Designing a nanobody against a bacterial cupin

A loop tyrosine, offering a broad aromatic face to pack against, is the landmark of this site on a bacterial mannose-6-phosphate isomerase-like protein of the cupin superfamily. The binder is a nanobody of 120 residues. All structures and binding outcomes here are computed predictions, unsupported by experiment.

Target sequence: MHHTSRLAAEFEAIDKYWSPRVIAAANGQYVKIAKVMGDFVWHSHAGEDEFFLVHRGTFVLRYRDGSRTVLKAGDFHVVPRGVEHFPSAPEETWILFVEPAQTKHAGDTETERTRSIEEQTAHLRRETSGIEG

Starting nanobody: QLQLVESGGGLVQAGGSMRLSCAASGTERIIVMGWHRQAPGKQRELVARILGEYTKYDDSVKGRFTISRDNTKNTVYLQMNSLKVEDTAVYYCAAVPFGSKIIGGSFNYWGQGTQVTVSS

In silico complex, binder last:
Amino acid sequence: MHHTSRLAAEFEAIDKYWSPRVIAAANGQYVKIAKVMGDFVWHSHAGEDEFFLVHRGTFVLRYRDGSRTVLKAGDFHVVPRGVEHFPSAPEETWILFVEPAQTKHAGDTETERTRSIEEQTAHLRRETSGIEG
Amino acid sequence: QLQLVESGGGLVQAGGSMRLSCAASGTERIIVMGWHRQAPGKQRELVARILGEYTKYDDSVKGRFTISRDNTKNTVYLQMNSLKVEDTAVYYCAAVPFGSKIIGGSFNYWGQGTQVTVSS
């Protein structure tokens, strides 16, 4: 039996900003969602590219060279490994992102914003037929 | 626990200026800060909010009011210029801390309010 879920229902389970939820796993990658608002922190992922897709709202990625990318609903973007970036959202924004299962939430530097993989996947361990990462 | 303390209110003549301050105490990082106001007999309404580099203003105050924030002090300011009698209200500071429960775009924490009175 293949797992099927709805993005709307998965987003409804998120009750804190900047708190990623893993909703699927494939080929060593996690598919994650989050609700975000305001500024995150400058960070990078030395070994991991990040794919972002905006489901709802506006998501802004700033780069150290002064450039920025503004993503609206339906837009996607890849942040290459090793590239420092600053995520932000001018309004409550719902994002889906894909990255390798070992990727840390706030990059290679632990911060108060870091959530463990265990925290991000806890909801999956309660289901007998859920996706295991 | 987060506490918000407003200051700077008082009486001012129409056409004048006033600056409100709101200091947040506590250890939590705040992702949104803002000002609301409630005039006598009216509902509380958003005046301005600041969220990183992004600001939003009620149409009635655009061009006259400026919100700014000092993240090192966890303090938000509202500079109010060209004040009108209609600006008379109790002004409330509000905040959404990082990691707080999402309540439909509403603010989680509120100050006690400071009175601004604009006389003609």

Numbering runs sequentially along each chain and follows no antibody scheme. At the start, that tyrosine, target Tyr17, meets binder Ile31 from CDR1 and Val96 and Ile102 from CDR3, while target Met37 lies against binder Ile31, Val32 and Leu51. In CDR2, Arg49 hydrogen-bonds to the backbone of target Pro90, and Glu53 forms salt bridges with target Arg62 and Arg68. Each variant is one binder mutation away from the incumbent, the best design so far, and is judged against it.

1. Glutamine in place of Phe98, in CDR3, is predicted to be tolerated. The phenylalanine rests against target Trp18, whereas glutamine lies along target Arg113 and hydrogen-bonds to it. A polar contact appears to make up for the aromatic one, with no net gain, so the starting design remains the incumbent.

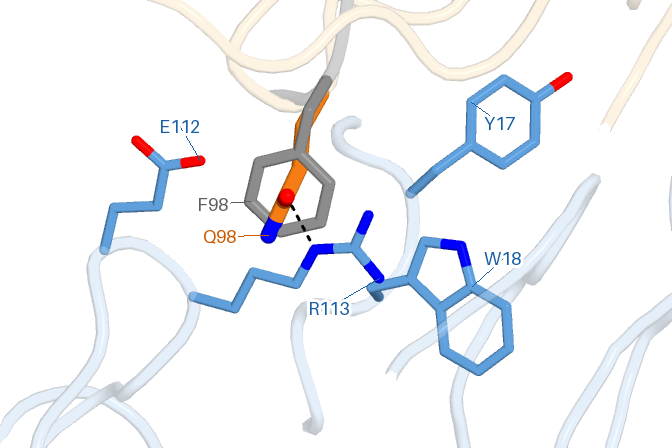
Glutamine in place of Phe98 near target Trp18 and Arg113, with the old side chain gray, the new one orange and target residues blue. In every panel, a dashed line is a polar contact in that particular model; only those that persist from model to model count as bonds in the text.

2. Tryptophan in place of Tyr54, in CDR2, is predicted to be advantageous. Tyrosine touches target Pro90 and hydrogen-bonds to target Ser88. Tryptophan gives up that bond but keeps Pro90 and spreads onto the target's strand residues Val60 and Ala89. Wider nonpolar coverage probably outweighs the lost bond, and Trp54 is carried forward.

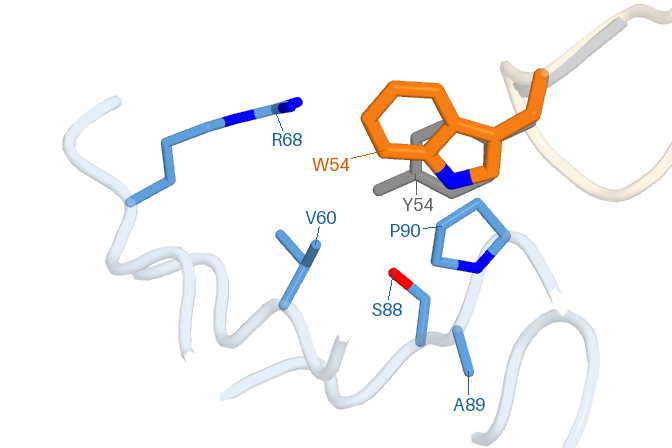
Tryptophan in place of Tyr54, with target Val60, Ser88, Ala89 and Pro90.

3. With valine in place of Leu51, also in CDR2, predicted binding is much stronger. Leucine contacts target Met37, Gly38 and Pro90, and valine retains only Met37 and Pro90. The contacts alone do not explain so large a gain, though a shorter side chain may let the surfaces settle together more easily. Val51 joins Trp54 in the incumbent.

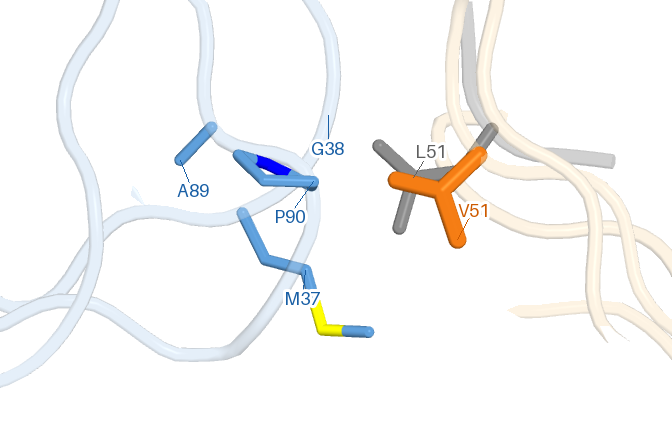
Valine in place of Leu51, beside target Met37, Gly38 and Pro90.

4. Asparagine in place of Arg29, in CDR1, is predicted to be damaging. The incumbent's arginine hydrogen-bonds to the backbone of target Asp39, despite the nearby positive charge of target Arg113. Asparagine bonds to target Glu112 and Arg113 instead, while binder Trp54 loses target Ser88 and Ala89, and binder Phe98 loses target Phe40. The new bonds may come at the price of a shifted fit, and Arg29 stays.

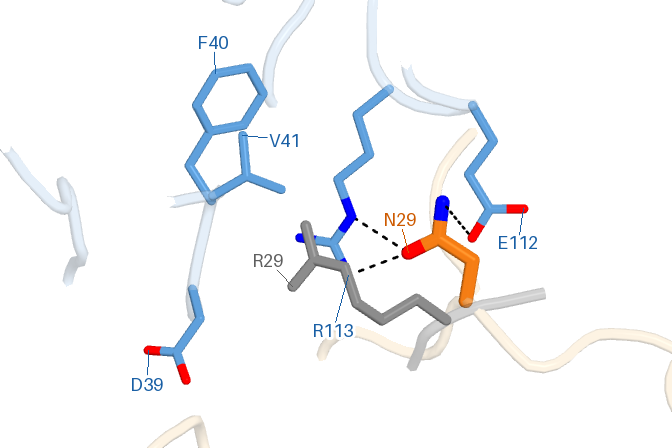
Asparagine in place of Arg29, with target Asp39, Glu112 and Arg113.

5. Phenylalanine in place of Arg29 weakens predicted binding and is set aside. The ring lies against target Asp39 and Arg113 but cannot supply arginine's hydrogen bond, and the backbone bond between binder Ser100 and target Tyr17 also disappears. Both replacements at position 29 suggest that reaching the target's backbone matters more than relieving charge repulsion.

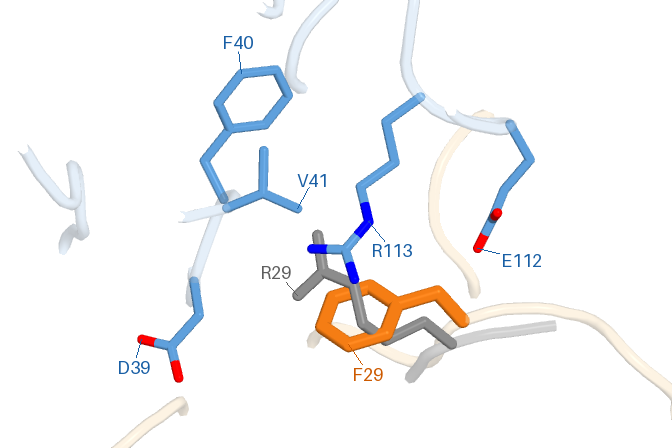
Phenylalanine in place of Arg29, near target Asp39, Phe40 and Arg113.

6. Tyrosine in place of Trp54, a return to the starting residue, gives weaker predicted binding. Tryptophan now covers target Val60, Ser88, Ala89 and Pro90, of which tyrosine keeps only Pro90, adding a hydrogen bond to target Arg68. Again a polar bond seems a poor exchange for the larger ring system, so the incumbent stands.

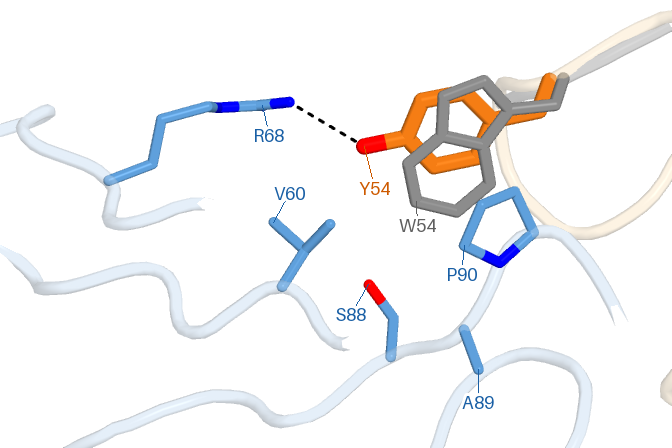
Tyrosine in place of Trp54, with target Val60, Arg68 and Pro90.

7. Tyrosine in place of Ser100, in CDR3, is predicted to be severely damaging. Serine's backbone hydrogen-bonds to that of target Tyr17, a residue the incoming tyrosine only grazes. Binder Lys101 gains contact with target Asp15, without rescuing the variant. A bulky side chain probably pushes the loop out of its bonding position, and serine is retained.

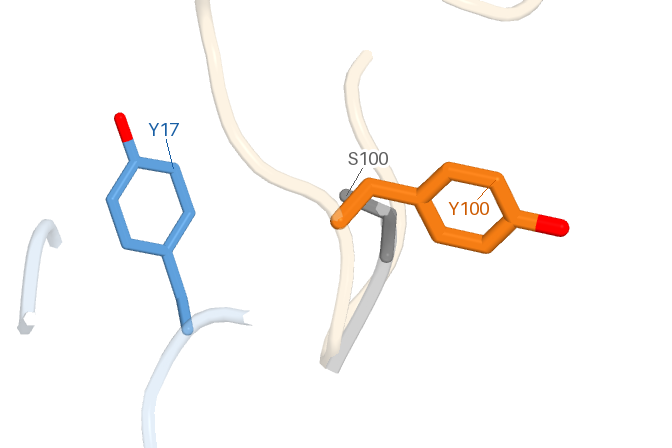
Tyrosine in place of Ser100, beside target Tyr17.

8. With glutamate in place of Ser100, predicted binding is weaker. The backbone bond to target Tyr17 gives way to glancing contact with target Asp15 and Lys16. Binder Lys101 again reaches Asp15, but binder Phe98 leaves target Phe40. Glutamate's length, and perhaps its negative charge near Asp15, may unsettle the loop. The incumbent is unchanged.

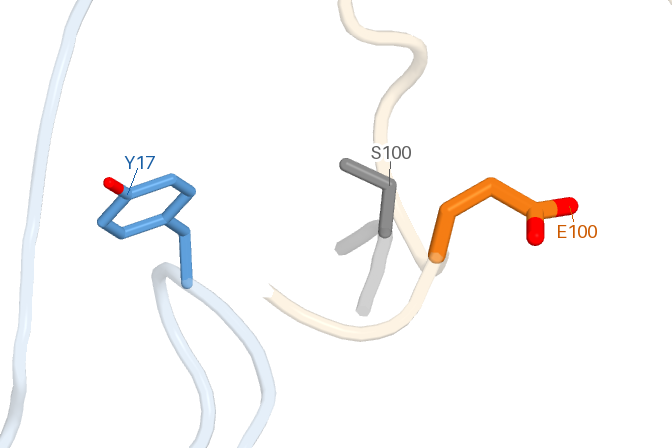
Glutamate in place of Ser100, shown with target Tyr17.

9. Phenylalanine in place of Ile102, in CDR3, is predicted to be damaging and is not kept. Isoleucine forms a backbone-to-backbone hydrogen bond with target Asp15 and nestles against it and target Lys16, Tyr17 and Lys35. Phenylalanine preserves all of this except the Lys35 contact. Nearby, binder Lys101 gains a salt bridge to Asp15, but binder Ser100 loses its bond to Tyr17, suggesting that the loop must shift to house the ring.

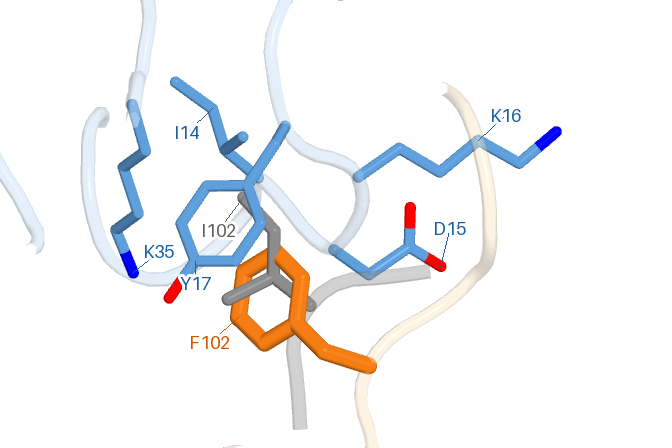
Phenylalanine in place of Ile102, with the old binder overlaid on the new pose, among target Asp15, Lys16, Tyr17 and Lys35.

10. Arginine in place of Phe98 makes predicted binding weaker. In this incumbent, phenylalanine touches target Trp18, Phe40 and Arg113. Arginine keeps the aromatic partners but parts from Arg113, plausibly through charge repulsion. The bonds from binder Arg29 to target Asp39 and from binder Ser100 to target Tyr17 are lost too. Phe98 stays.

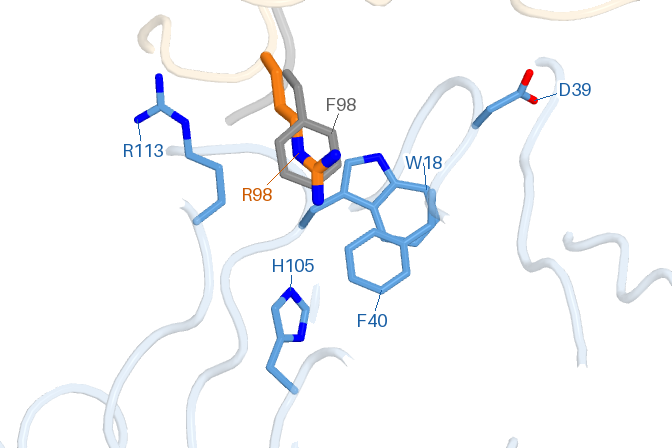
Arginine in place of Phe98, with target Trp18, Phe40 and Arg113.

11. Tryptophan in place of Gly99, in CDR3, is predicted to be highly damaging. Glycine only brushes target Lys16 and Tyr17, and the variant cannot be placed reliably on the target, so there are no new contacts to interpret. The loop may need glycine's small size or backbone freedom, and the incumbent keeps it.

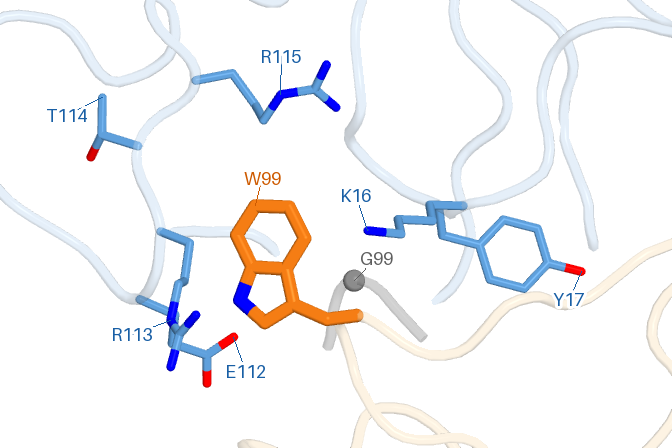
Tryptophan in place of Gly99, with target Lys16, Tyr17 and Glu112 through Arg115.

12. Methionine in place of Phe98 leaves predicted binding about the same. This flexible nonpolar chain meets target Trp18, Phe40 and Arg113 as the ring does, although binder Ser100 loses its backbone bond to target Tyr17. An aromatic ring thus seems dispensable here, but a tie does not displace the incumbent.

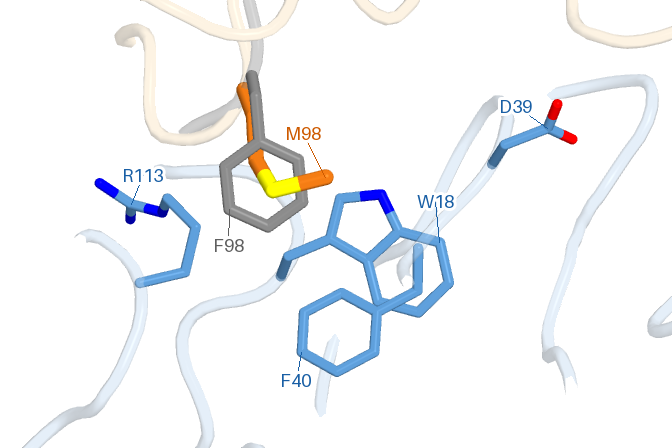
Methionine in place of Phe98, near target Trp18, Phe40 and Arg113.

13. Threonine in place of Trp54 is predicted to be damaging. Of the target patch formed by Val60, Ser88, Ala89 and Pro90, it reaches only Pro90. A new salt bridge between binder Arg29 and target Glu112 apparently fails to repay the lost packing, and the mutation is dropped.

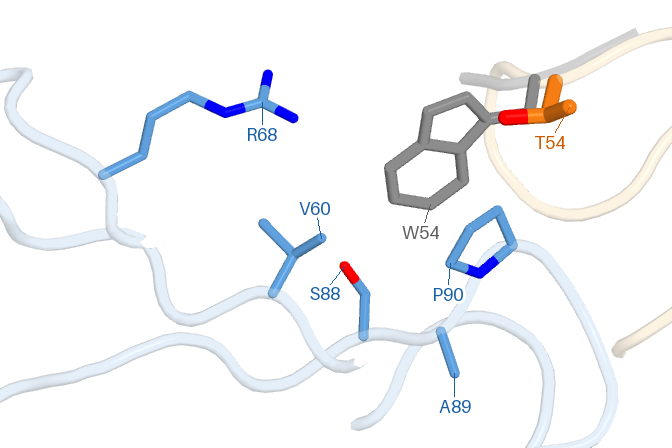
Threonine in place of Trp54, beside target Val60, Ser88, Ala89 and Pro90.

14. With valine in place of Trp54, predicted binding is also weaker. Contact at this position again shrinks to target Pro90, and binder Glu53 loses its salt bridge with target Arg68. Being nonpolar seems insufficient without the breadth to span the patch, so Trp54 remains.

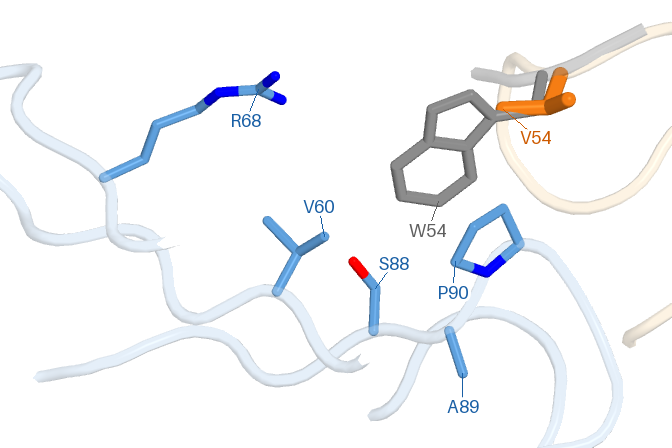
Valine in place of Trp54, with target Val60, Arg68 and Pro90.

15. Proline in place of Gly99 gives much weaker predicted binding and is discarded. Where glycine lightly touches target Lys16 and Tyr17, proline finds no consistent partner. Losing such faint contacts hardly explains the drop. Proline restricts backbone angles, so this result, like that for tryptophan, may reflect a loop shape that depends on glycine.

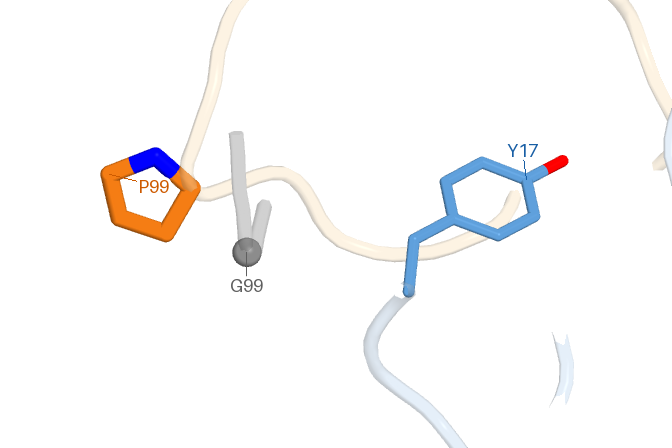
Proline in place of Gly99, shown with target Tyr17.

16. Valine in place of Lys101, in CDR3, is predicted to be severely damaging. Lysine merely skims target Asp15 and Lys16, while valine actually packs against Lys16, so the contacts leave the result unexplained. Lysine's charge may complement Asp15, or valine's branching near the backbone may strain the loop. The incumbent keeps Lys101.

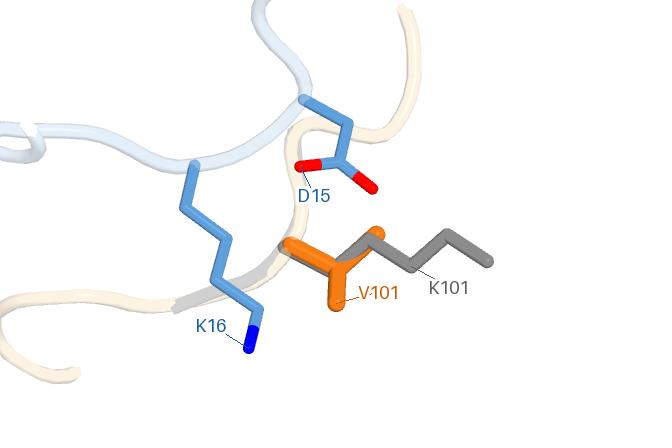
Valine in place of Lys101, beside target Asp15 and Lys16.

17. Leucine in place of Ile102 weakens predicted binding. It holds on to target Tyr17 alone, losing isoleucine's packing against target Asp15, Lys16 and Lys35 as well as the backbone bond to Asp15. Because the two residues are isomers, the likely cause is shape, specifically where the chain branches. Ile102 stays.

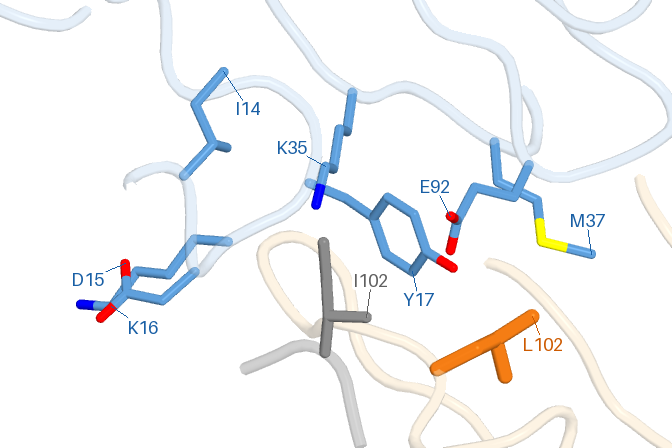
Leucine in place of Ile102, with target Asp15, Lys16, Tyr17 and Lys35.

18. Alanine in place of Ser100 is predicted to be advantageous, and this variant becomes the incumbent. Both residues make the same backbone hydrogen bond with target Tyr17, so no new contact accounts for the gain. Alanine is small, unlike tyrosine and glutamate, and may also spare the cost of withdrawing serine's hydroxyl from water.

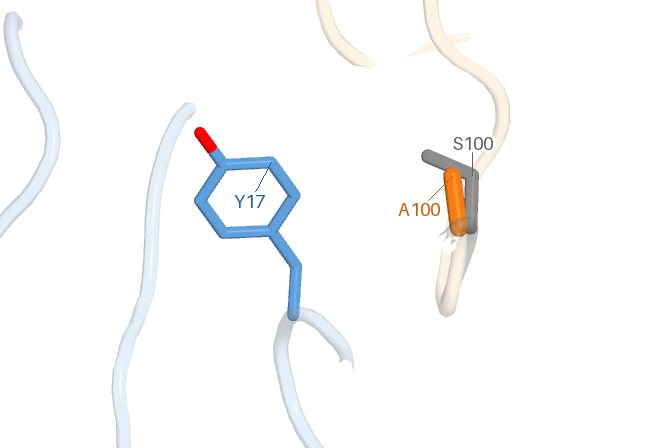
Alanine in place of Ser100, beside target Tyr17.

The best design overall carries valine in place of Leu51, tryptophan in place of Tyr54 and alanine in place of Ser100. Its predicted binding is much stronger than that of the starting nanobody, and its interface is modelled with confidence.

Final nanobody: QLQLVESGGGLVQAGGSMRLSCAASGTERIIVMGWHRQAPGKQRELVARIVGEWTKYDDSVKGRFTISRDNTKNTVYLQMNSLKVEDTAVYYCAAVPFGAKIIGGSFNYWGQGTQVTVSS

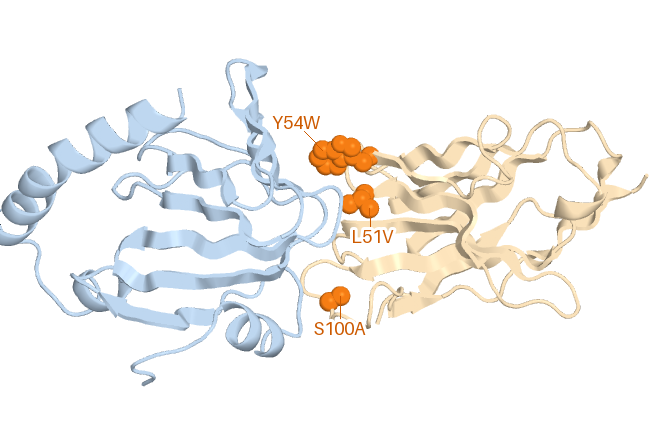
The whole final complex, with the target pale blue, the binder pale orange and the side chains that differ from the start as orange spheres.

Against the target loop around Tyr17, the predictions favor a CDR3 that can bond backbone to backbone. That means glycine at binder position 99, a small residue at 100, preferably alanine, lysine rather than valine at 101, and isoleucine at 102. Bulk at 99 or 100, proline at 99, and leucine or phenylalanine at 102 are best avoided. Position 98, beside target Trp18 and Phe40, is more forgiving: phenylalanine and methionine both serve, as does glutamine in the starting design, but arginine is disfavored.

In CDR2, the predictions favor compact valine at 51 against target Met37 and Pro90, and broad tryptophan at 54 across target Val60, Ser88, Ala89 and Pro90, where every smaller residue tried fares worse. In CDR1 they prefer arginine at 29, bonding to the backbone of target Asp39 and Phe40, over asparagine or phenylalanine. The nonpolar contacts of binder Ile31, Val32 and Val96 and the polar ones of binder Arg49 and Glu53 complete the modelled interface, although no variant tests alternatives to them.